Student: What surface does this 64-residue minibinder cover on its target, a Rieske domain-containing protein from Actinomycetes?

Target: MTTLTLSPVEEAPTTSRAVVRPGMLPTPGTRQWIVACPVSRLVPGRGVAVLLPGSAQAALFLLPNGMIYAVGNLDPYAGAAVISRGLTGDRAGDPTVASPLLKQVFSLRTGVALDDPEVALPTYAVRVQHGTVRLGLPR

Starting binder: GKYALPVEFPPGGMSIEEQKELYKKYAKIYEKYQKQLDEAADKDDVEELERLIEKANKEMRELQ

Structure prediction before any mutation:
């Protein structure tokens, strides 16, 4: 039996502690969390680029349904840090972003390029605390 | 640092090498504000974070 038809649909509150991906739960106390920006900098449907320690970059997205996602800002096809400028969308309930340069579409949930499953953006755990968006860095 | 810095998006039409040079300049702006950003983040001082981000973004816009 597939449980997708019997499980609650992927819903996450706008400001609660996030489940980063369906079927995955954050491991409490094992991530390094950094403050990314105030929540007030997020505008629904518009990406925010964030410079991380070590010169990496994330793209943060607040979607109209209140969900916040964080993926890498580097478009691996173009070699340019432009994902935060991408157009957000939805494919069969999976939130997406399309690169502004080459139009490749990535899942915001998994980072995977929808038309090329061997290519993916990194993803970051997200939570909101005390009016700020925080990113969980991999260890 | 404890704080990641929201940055102005680089303009389209730049070569990859030009974009890399711009991001190096952004990293210097990040270093300039890093202590103040970390202190404001430690206090959960959202108003101070907003002020510092706007100052940093103004400097970044001047580089474009």
């Amino acid at each position: 039996m597939t449980t997708l038809t019997l499980s609650p649909v992927e819903e996450a509150p706008t400001t609660s502690r996030a489940v980063v991906r369906p079927g995955m739960l954050p491991t409490p106390g094992t991530r390094q969390w950094i403050v990314a920006c105030p929540v007030s900098r997020l505008v629904p449907g518009r990406g925010v680029a964030v410079l991380l320690p070590g010169s990496a970059q994330a793209a943060l997205f607040l979607l109209p349904n209140g969900m916040i996602y964080a993926v890498g800002n580097l478009d691996p096809y173009a070699g340019a840090a432009v994902i935060s400028r991408g157009l957000t969308g939805d494919r069969a309930g999976d939130p997406t972003v399309a690169s502004p340069l080459l139009k490749q579409v990535f899942s915001l949930r998994t980072g995977v390029a929808l038309d090329d499953p061997e290519v993916a953006l990194p993803t970051y755990a997200v939570r909101v605390q005390h009016g700020t968006v925080r990113l969980g860095l991999p260890r | 640092g404890k704080y990641a810095l929201p940055v102005e998006f680089p303009p389209g039409g730049m070569s990859i090498e030009e974009q890399k040079e711009l991001y190096k300049k952004y990293a210097k702006i990040y270093e300039k504000y890093q202590k103040q950003l970390d202190e404001a983040a430690d206090k959960d001082d959202v108003e101070e974070l907003e002020r510092l981000i706007e100052k940093a973004n103004k400097e970044m816009r001047e580089l474009q």

Tutor: It covers strands bearing the target's nonpolar V35, A49 and L51, along with polar helical residues such as S40, R41 and R85. The binder lays its N-terminal loop along those strands and adds contacts from two helices. All structures and binding effects here are computed, not measured in a laboratory. Each variant is made from the best design so far, the parent sequence.

Student: What does A4W do in the binder's N-terminal loop?

Tutor: It is predicted to weaken binding. A4 makes a backbone hydrogen bond with the target's V35, whereas the variant cannot be placed reliably on the target. Tryptophan may be too bulky where the two backbones meet, so A4 stays.

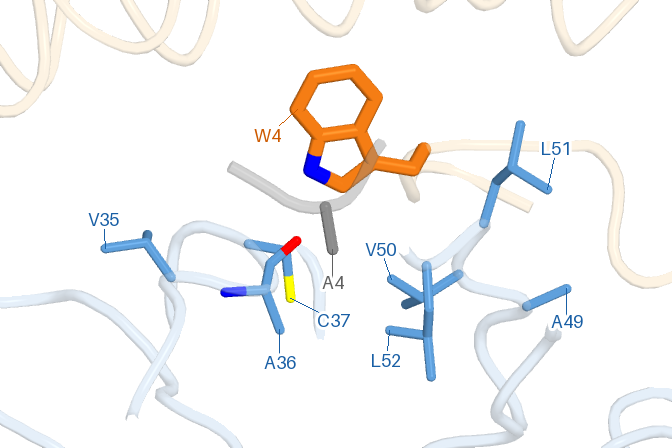
A4W overlaid on the parent's pose, with the old side chain gray, the new one orange and target residues, including V35, A36 and L51, blue. Only one of the repeated predictions is pictured each time, with dashes for its possible hydrogen bonds; the text goes by what most predictions agree on, which may be fewer bonds.

Student: What about Y3M with P11Q?

Tutor: Predicted affinity falls. In the parent sequence's loop, Y3 rests against the target's V35, while P11 has no lasting contact. The variant's binding arrangement is uncertain, and neither swap can be blamed alone. Both are dropped.

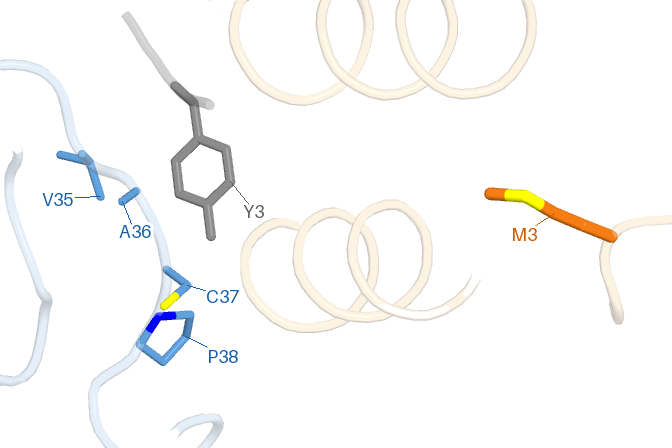
Y3M overlaid on the parent's pose, near target residues V35, A36, C37 and P38.

Student: And F9E with Y23W?

Tutor: This variant is expected to be a stronger binder and becomes the parent sequence. In the loop, F9 lies against the target's S84 and R85; E9 keeps the R85 contact and hydrogen-bonds to S84. In helix 1, Y23 meets the target's Q57, while W23 also reaches L51 and A81, nonpolar partners suited to its broad ring. Elsewhere, binder L5 gains contact with L51, and binder K2 loses its backbone bond to V35. This variant alone cannot apportion the credit.

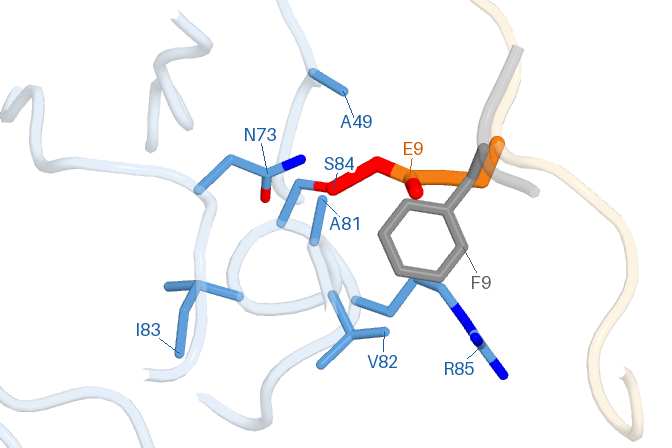
F9E with target residues including A81, S84 and R85.

Student: How does A4I with Y30Q fare?

Tutor: The pair is predicted to be severely damaging and is discarded. A4 bonds to the target's V35 and nestles against A36, while Y30, in helix 1, covers the target's L51 and L52. No dependable complex emerges for the variant. Crowding at position 4 or lost nonpolar cover at position 30 could be responsible.

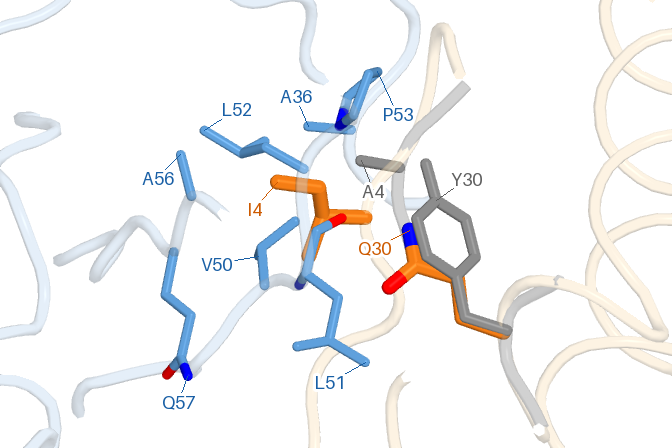
A4I and Y30Q overlaid on the parent's pose, with target residues including A36, L51 and L52.

Student: What happens with K2N?

Tutor: Predicted affinity rises, and N2 joins the parent sequence. K2 only grazes the target's Q32, I34 and V35, whereas N2 restores the backbone hydrogen bond with V35. The shorter, neutral side chain may help indirectly, by letting the loop settle against the strand.

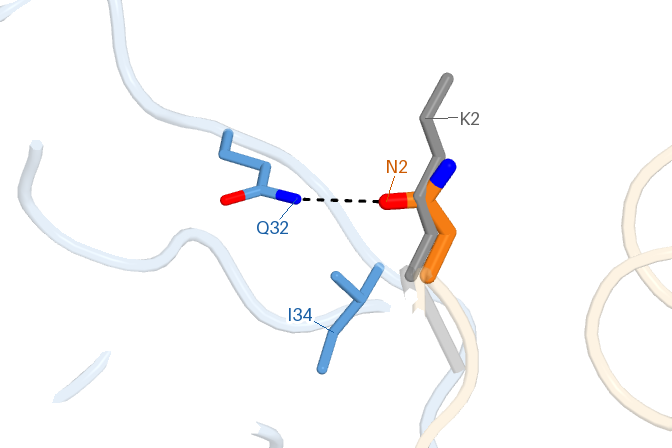
K2N beside target residues Q32 and I34.

Student: And G1W, at the binder's tip?

Tutor: Predicted affinity is lower, so G1 stays. Glycine has no persistent target contact here, and tryptophan merely brushes the target's W33 and I34. The large ring apparently finds nowhere to bury itself.

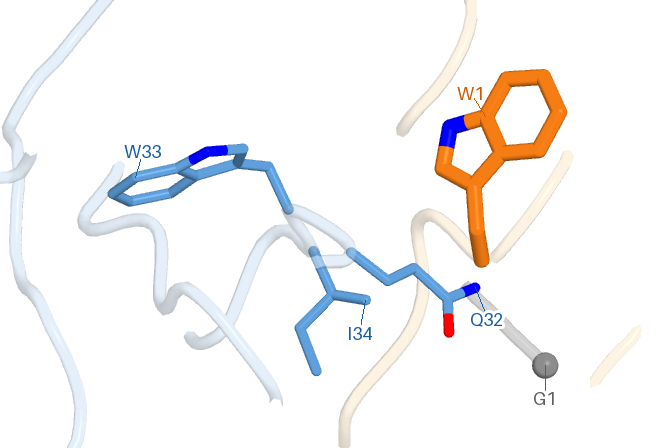
G1W with the parent overlaid on the new pose, near target residues Q32, W33 and I34.

Student: What does E9W do?

Tutor: It is predicted to weaken binding and is not kept. Tryptophan still leans on the target's R85 but lacks glutamate's hydrogen bond to S84, and its bulk seems to bring nothing in return.

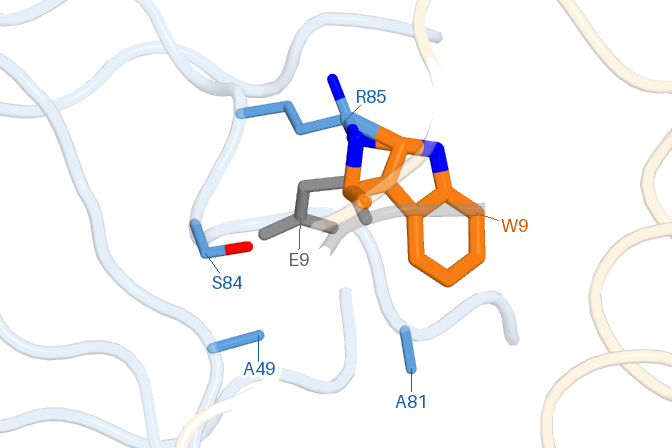
E9W among target residues A49, A81, S84 and R85.

Student: What about W23Y?

Tutor: This variant is expected to be a weaker binder, so W23 remains. Both rings touch the target's L51, Q57 and A81, but tryptophan may cover them more fully. That suggests Y23W contributes to the earlier paired gain.

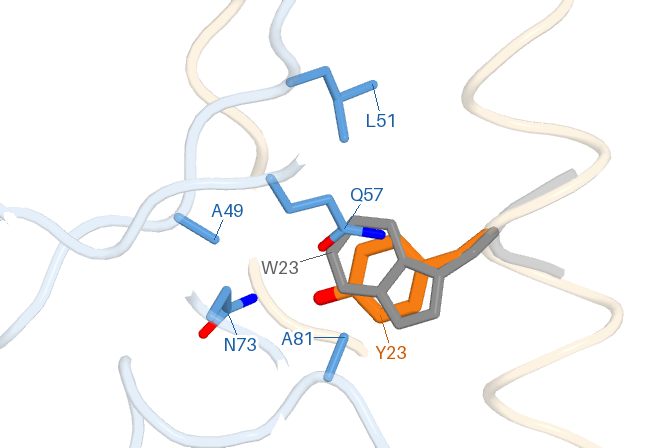
W23Y with target residues including L51, Q57 and A81.

Student: And W23S?

Tutor: Predicted affinity falls sharply, and the swap is rejected. Without tryptophan spanning the target's L51, Q57 and A81, the binder has no well-defined placement. Serine is probably too small and polar for this patch.

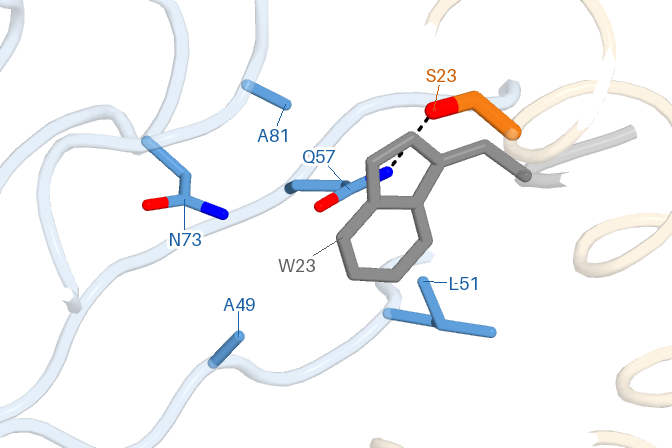
W23S near target residues A49, L51, Q57, N73 and A81.

Student: How about E9F together with Y30I?

Tutor: The pair is predicted to weaken binding greatly, so the parent sequence stands. There, E9 bonds to the target's S84 and Y30 covers L51 and L52. The variant's modelled position is too uncertain to show what replaces those contacts, or which swap matters.

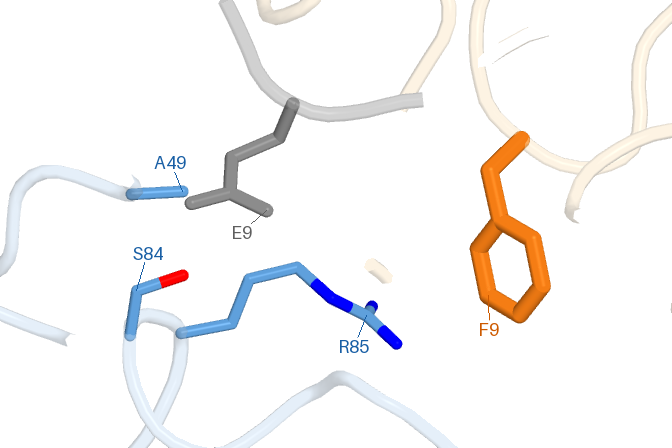
E9F overlaid on the parent's pose, near target residues A49, S84 and R85.

Student: What does E50L do in helix 2?

Tutor: It is predicted to be highly damaging and is dropped. E50 sits against the target's P38 and hydrogen-bonds to S40. Leucine retains the P38 contact but cannot make that bond, and binder P6 also loses touch with target R41. This edge seems to need a polar partner.

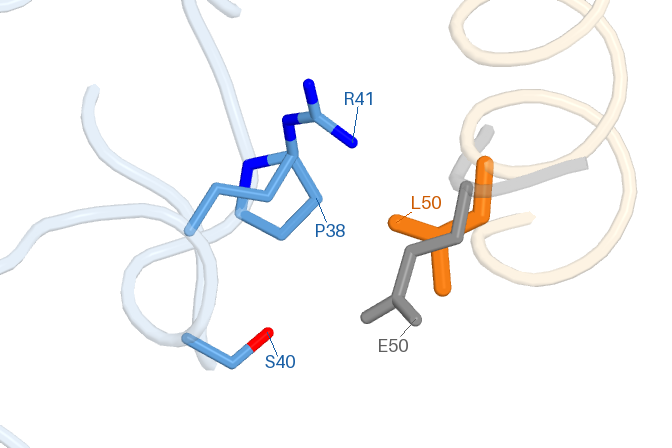
E50L beside target residues P38, S40 and R41.

Student: And W23L in helix 1?

Tutor: Predicted affinity is far lower, and W23 stays. The parent sequence's contacts with target L51, Q57 and A81 give way to an unresolved arrangement. Being nonpolar seems insufficient: the swaps here point to a need for a broad aromatic face.

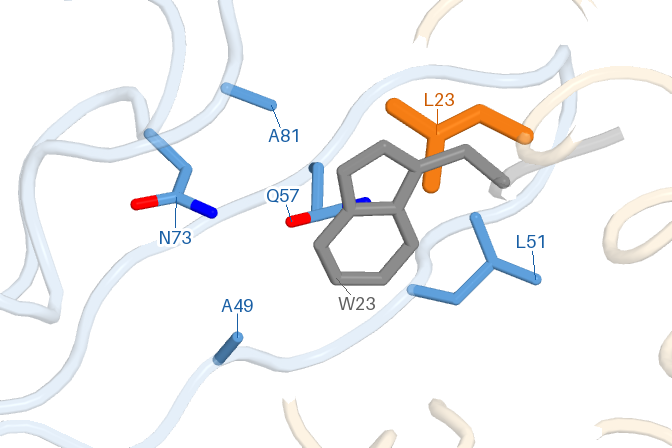
W23L with target residues including L51, Q57 and A81.

Student: What does A4I do alone?

Tutor: The variant is expected to be a much weaker binder and is set aside. Alanine fits closely at the target's V35 and A36, while isoleucine yields no trustworthy fit. As with tryptophan, crowding is a plausible cause. This swap could account for the result with Y30Q, though that does not show Y30Q to be harmless.

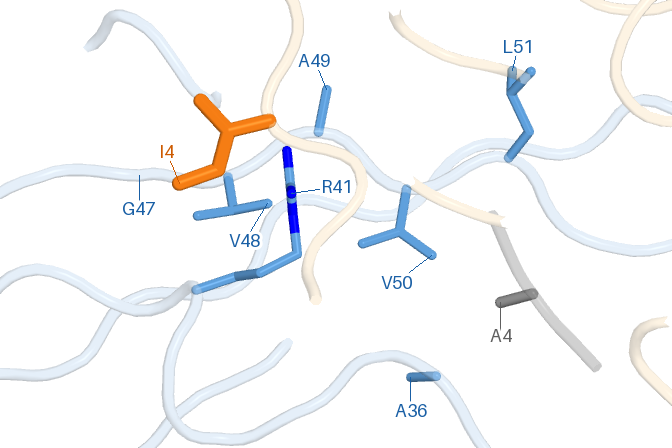
A4I overlaid on the parent's pose, with target residues including A36, V48 and V50.

Student: What does E9F do alone?

Tutor: It is predicted to strengthen binding greatly, and F9 enters the parent sequence. E9's contacts with target S84 and R85 vanish, and F9 makes no stable ones itself. Instead, binder P10 rests on R85, P11's backbone hydrogen-bonds to it, and E50 gains a salt bridge with target R41, although binder V7 loses its packing against A49. Phenylalanine may reposition the loop, but the contacts do not explain why tryptophan cannot. The result also implicates Y30I in the earlier pair's loss.

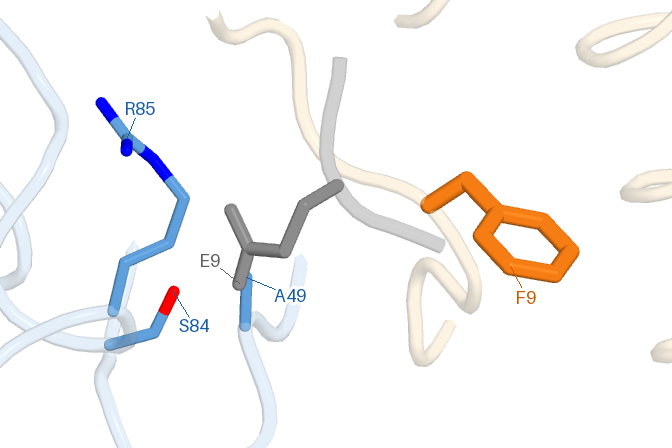
E9F near target residues A49, S84 and R85.

Student: What about L5R?

Tutor: Predicted affinity falls steeply, so L5 is retained. This loop residue both pairs its backbone with the target's L51 and presses against it. With arginine, no reliable complex is found, perhaps because a charge suits that nonpolar surface poorly.

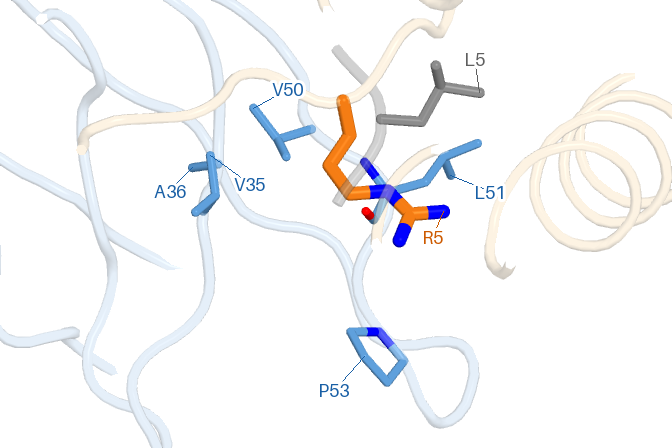
L5R overlaid on the parent's pose, with target residues including V50, L51 and P53.

Student: And E50F?

Tutor: It is predicted to be very damaging and is not carried forward. E50 now engages the target's P38, S40 and R41, while the variant's placement is uncertain. A phenyl ring can supply neither the hydrogen bond nor the salt bridge, which probably explains the loss.

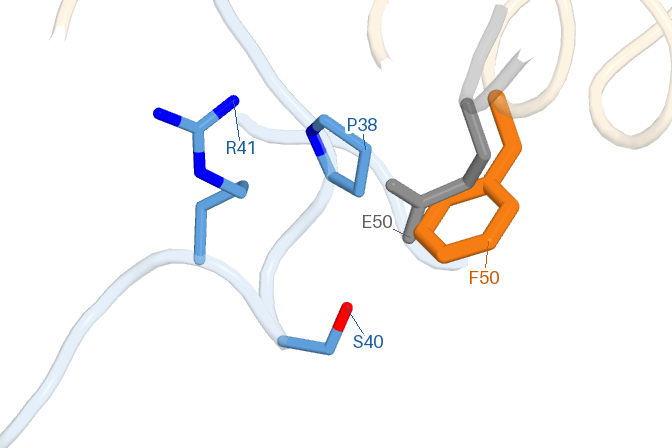
E50F beside target residues P38, S40 and R41.

Student: How does G1A fare?

Tutor: Predicted affinity is much lower, so glycine remains. In this parent sequence, G1's backbone hydrogen-bonds to the target's Q32. Alanine only skims Q32 and I34, and binder E50 loses its salt bridge to R41. Glycine's flexibility may matter, as G1W also suggests, but it is unclear why one methyl group costs so much.

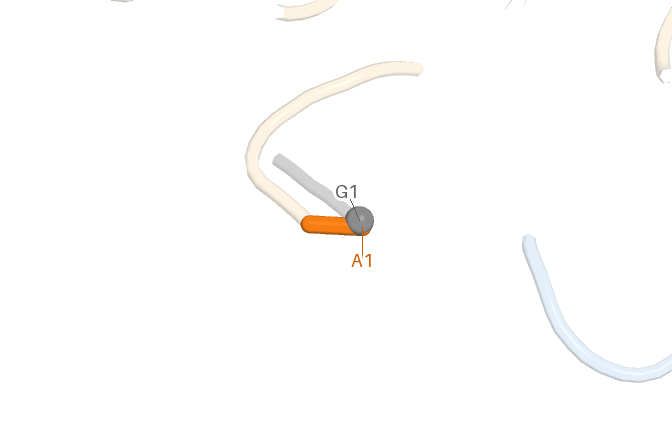
G1A, with no target residue near enough to be drawn.

Student: What happens with Y3F?

Tutor: The variant is expected to be a far weaker binder, and Y3 stays. Tyrosine lightly contacts the target's I34, V35 and P53. Phenylalanine sits more firmly against V35 and A36, and binder V7 regains its packing with A49. These contacts do not explain the decline.

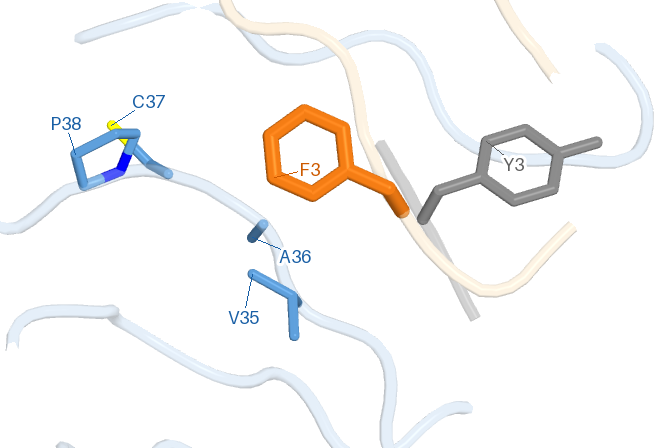
Y3F near target residues V35, A36, C37 and P38.

Student: And E50D?

Tutor: It is predicted to weaken binding substantially and is rejected. Aspartate keeps the salt bridge to target R41 and adds a backbone hydrogen bond there, but gives up P38 and S40. Binder P6 also loses R41, and P11 its bond to R85. Charge alone seems insufficient without glutamate's reach.

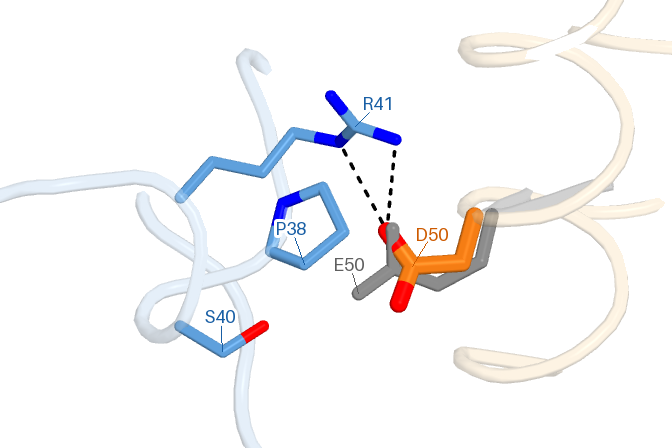
E50D beside target residues P38, S40 and R41.

Student: Which design comes out best overall?

Tutor: The one carrying K2N and Y23W, with F9 restored. Its predicted affinity is far higher than the starting design's, and its interface is modelled with confidence.

Final binder: GNYALPVEFPPGGMSIEEQKELWKKYAKIYEKYQKQLDEAADKDDVEELERLIEKANKEMRELQ

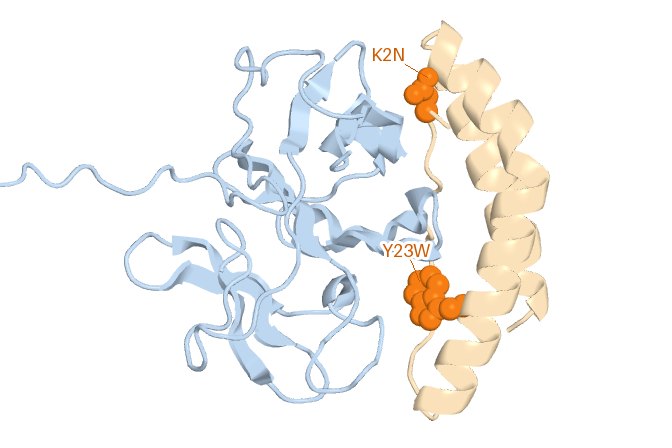
The whole final complex, with the target pale blue, the binder pale orange and the K2N and Y23W side chains as orange spheres.

Student: So what does this target want from a binder?

Tutor: The predictions favor a loop whose backbone pairs with the target's strands: binder N2 and A4 with V35, L5 with L51, and V7 with A49. They prefer glycine at position 1, tyrosine at 3, small alanine at 4 and nonpolar leucine at 5. Phenylalanine at 9 seems to help indirectly, with P10 and P11 meeting the target's R85.

From the helices, they favor aromatic W23 and Y30 around the target's L51, and glutamate at 50, long enough to engage P38, S40 and R41 together. Binder V46 and I53 against P38, and D44's salt bridge with R134, also belong to the interface, though no swap tests them.

They disfavor bulk at position 4, arginine at 5, smaller side chains at 23, isoleucine at 30, and nonpolar or shorter residues at 50. Even conservative swaps such as G1A, Y3F and E50D carry large predicted costs.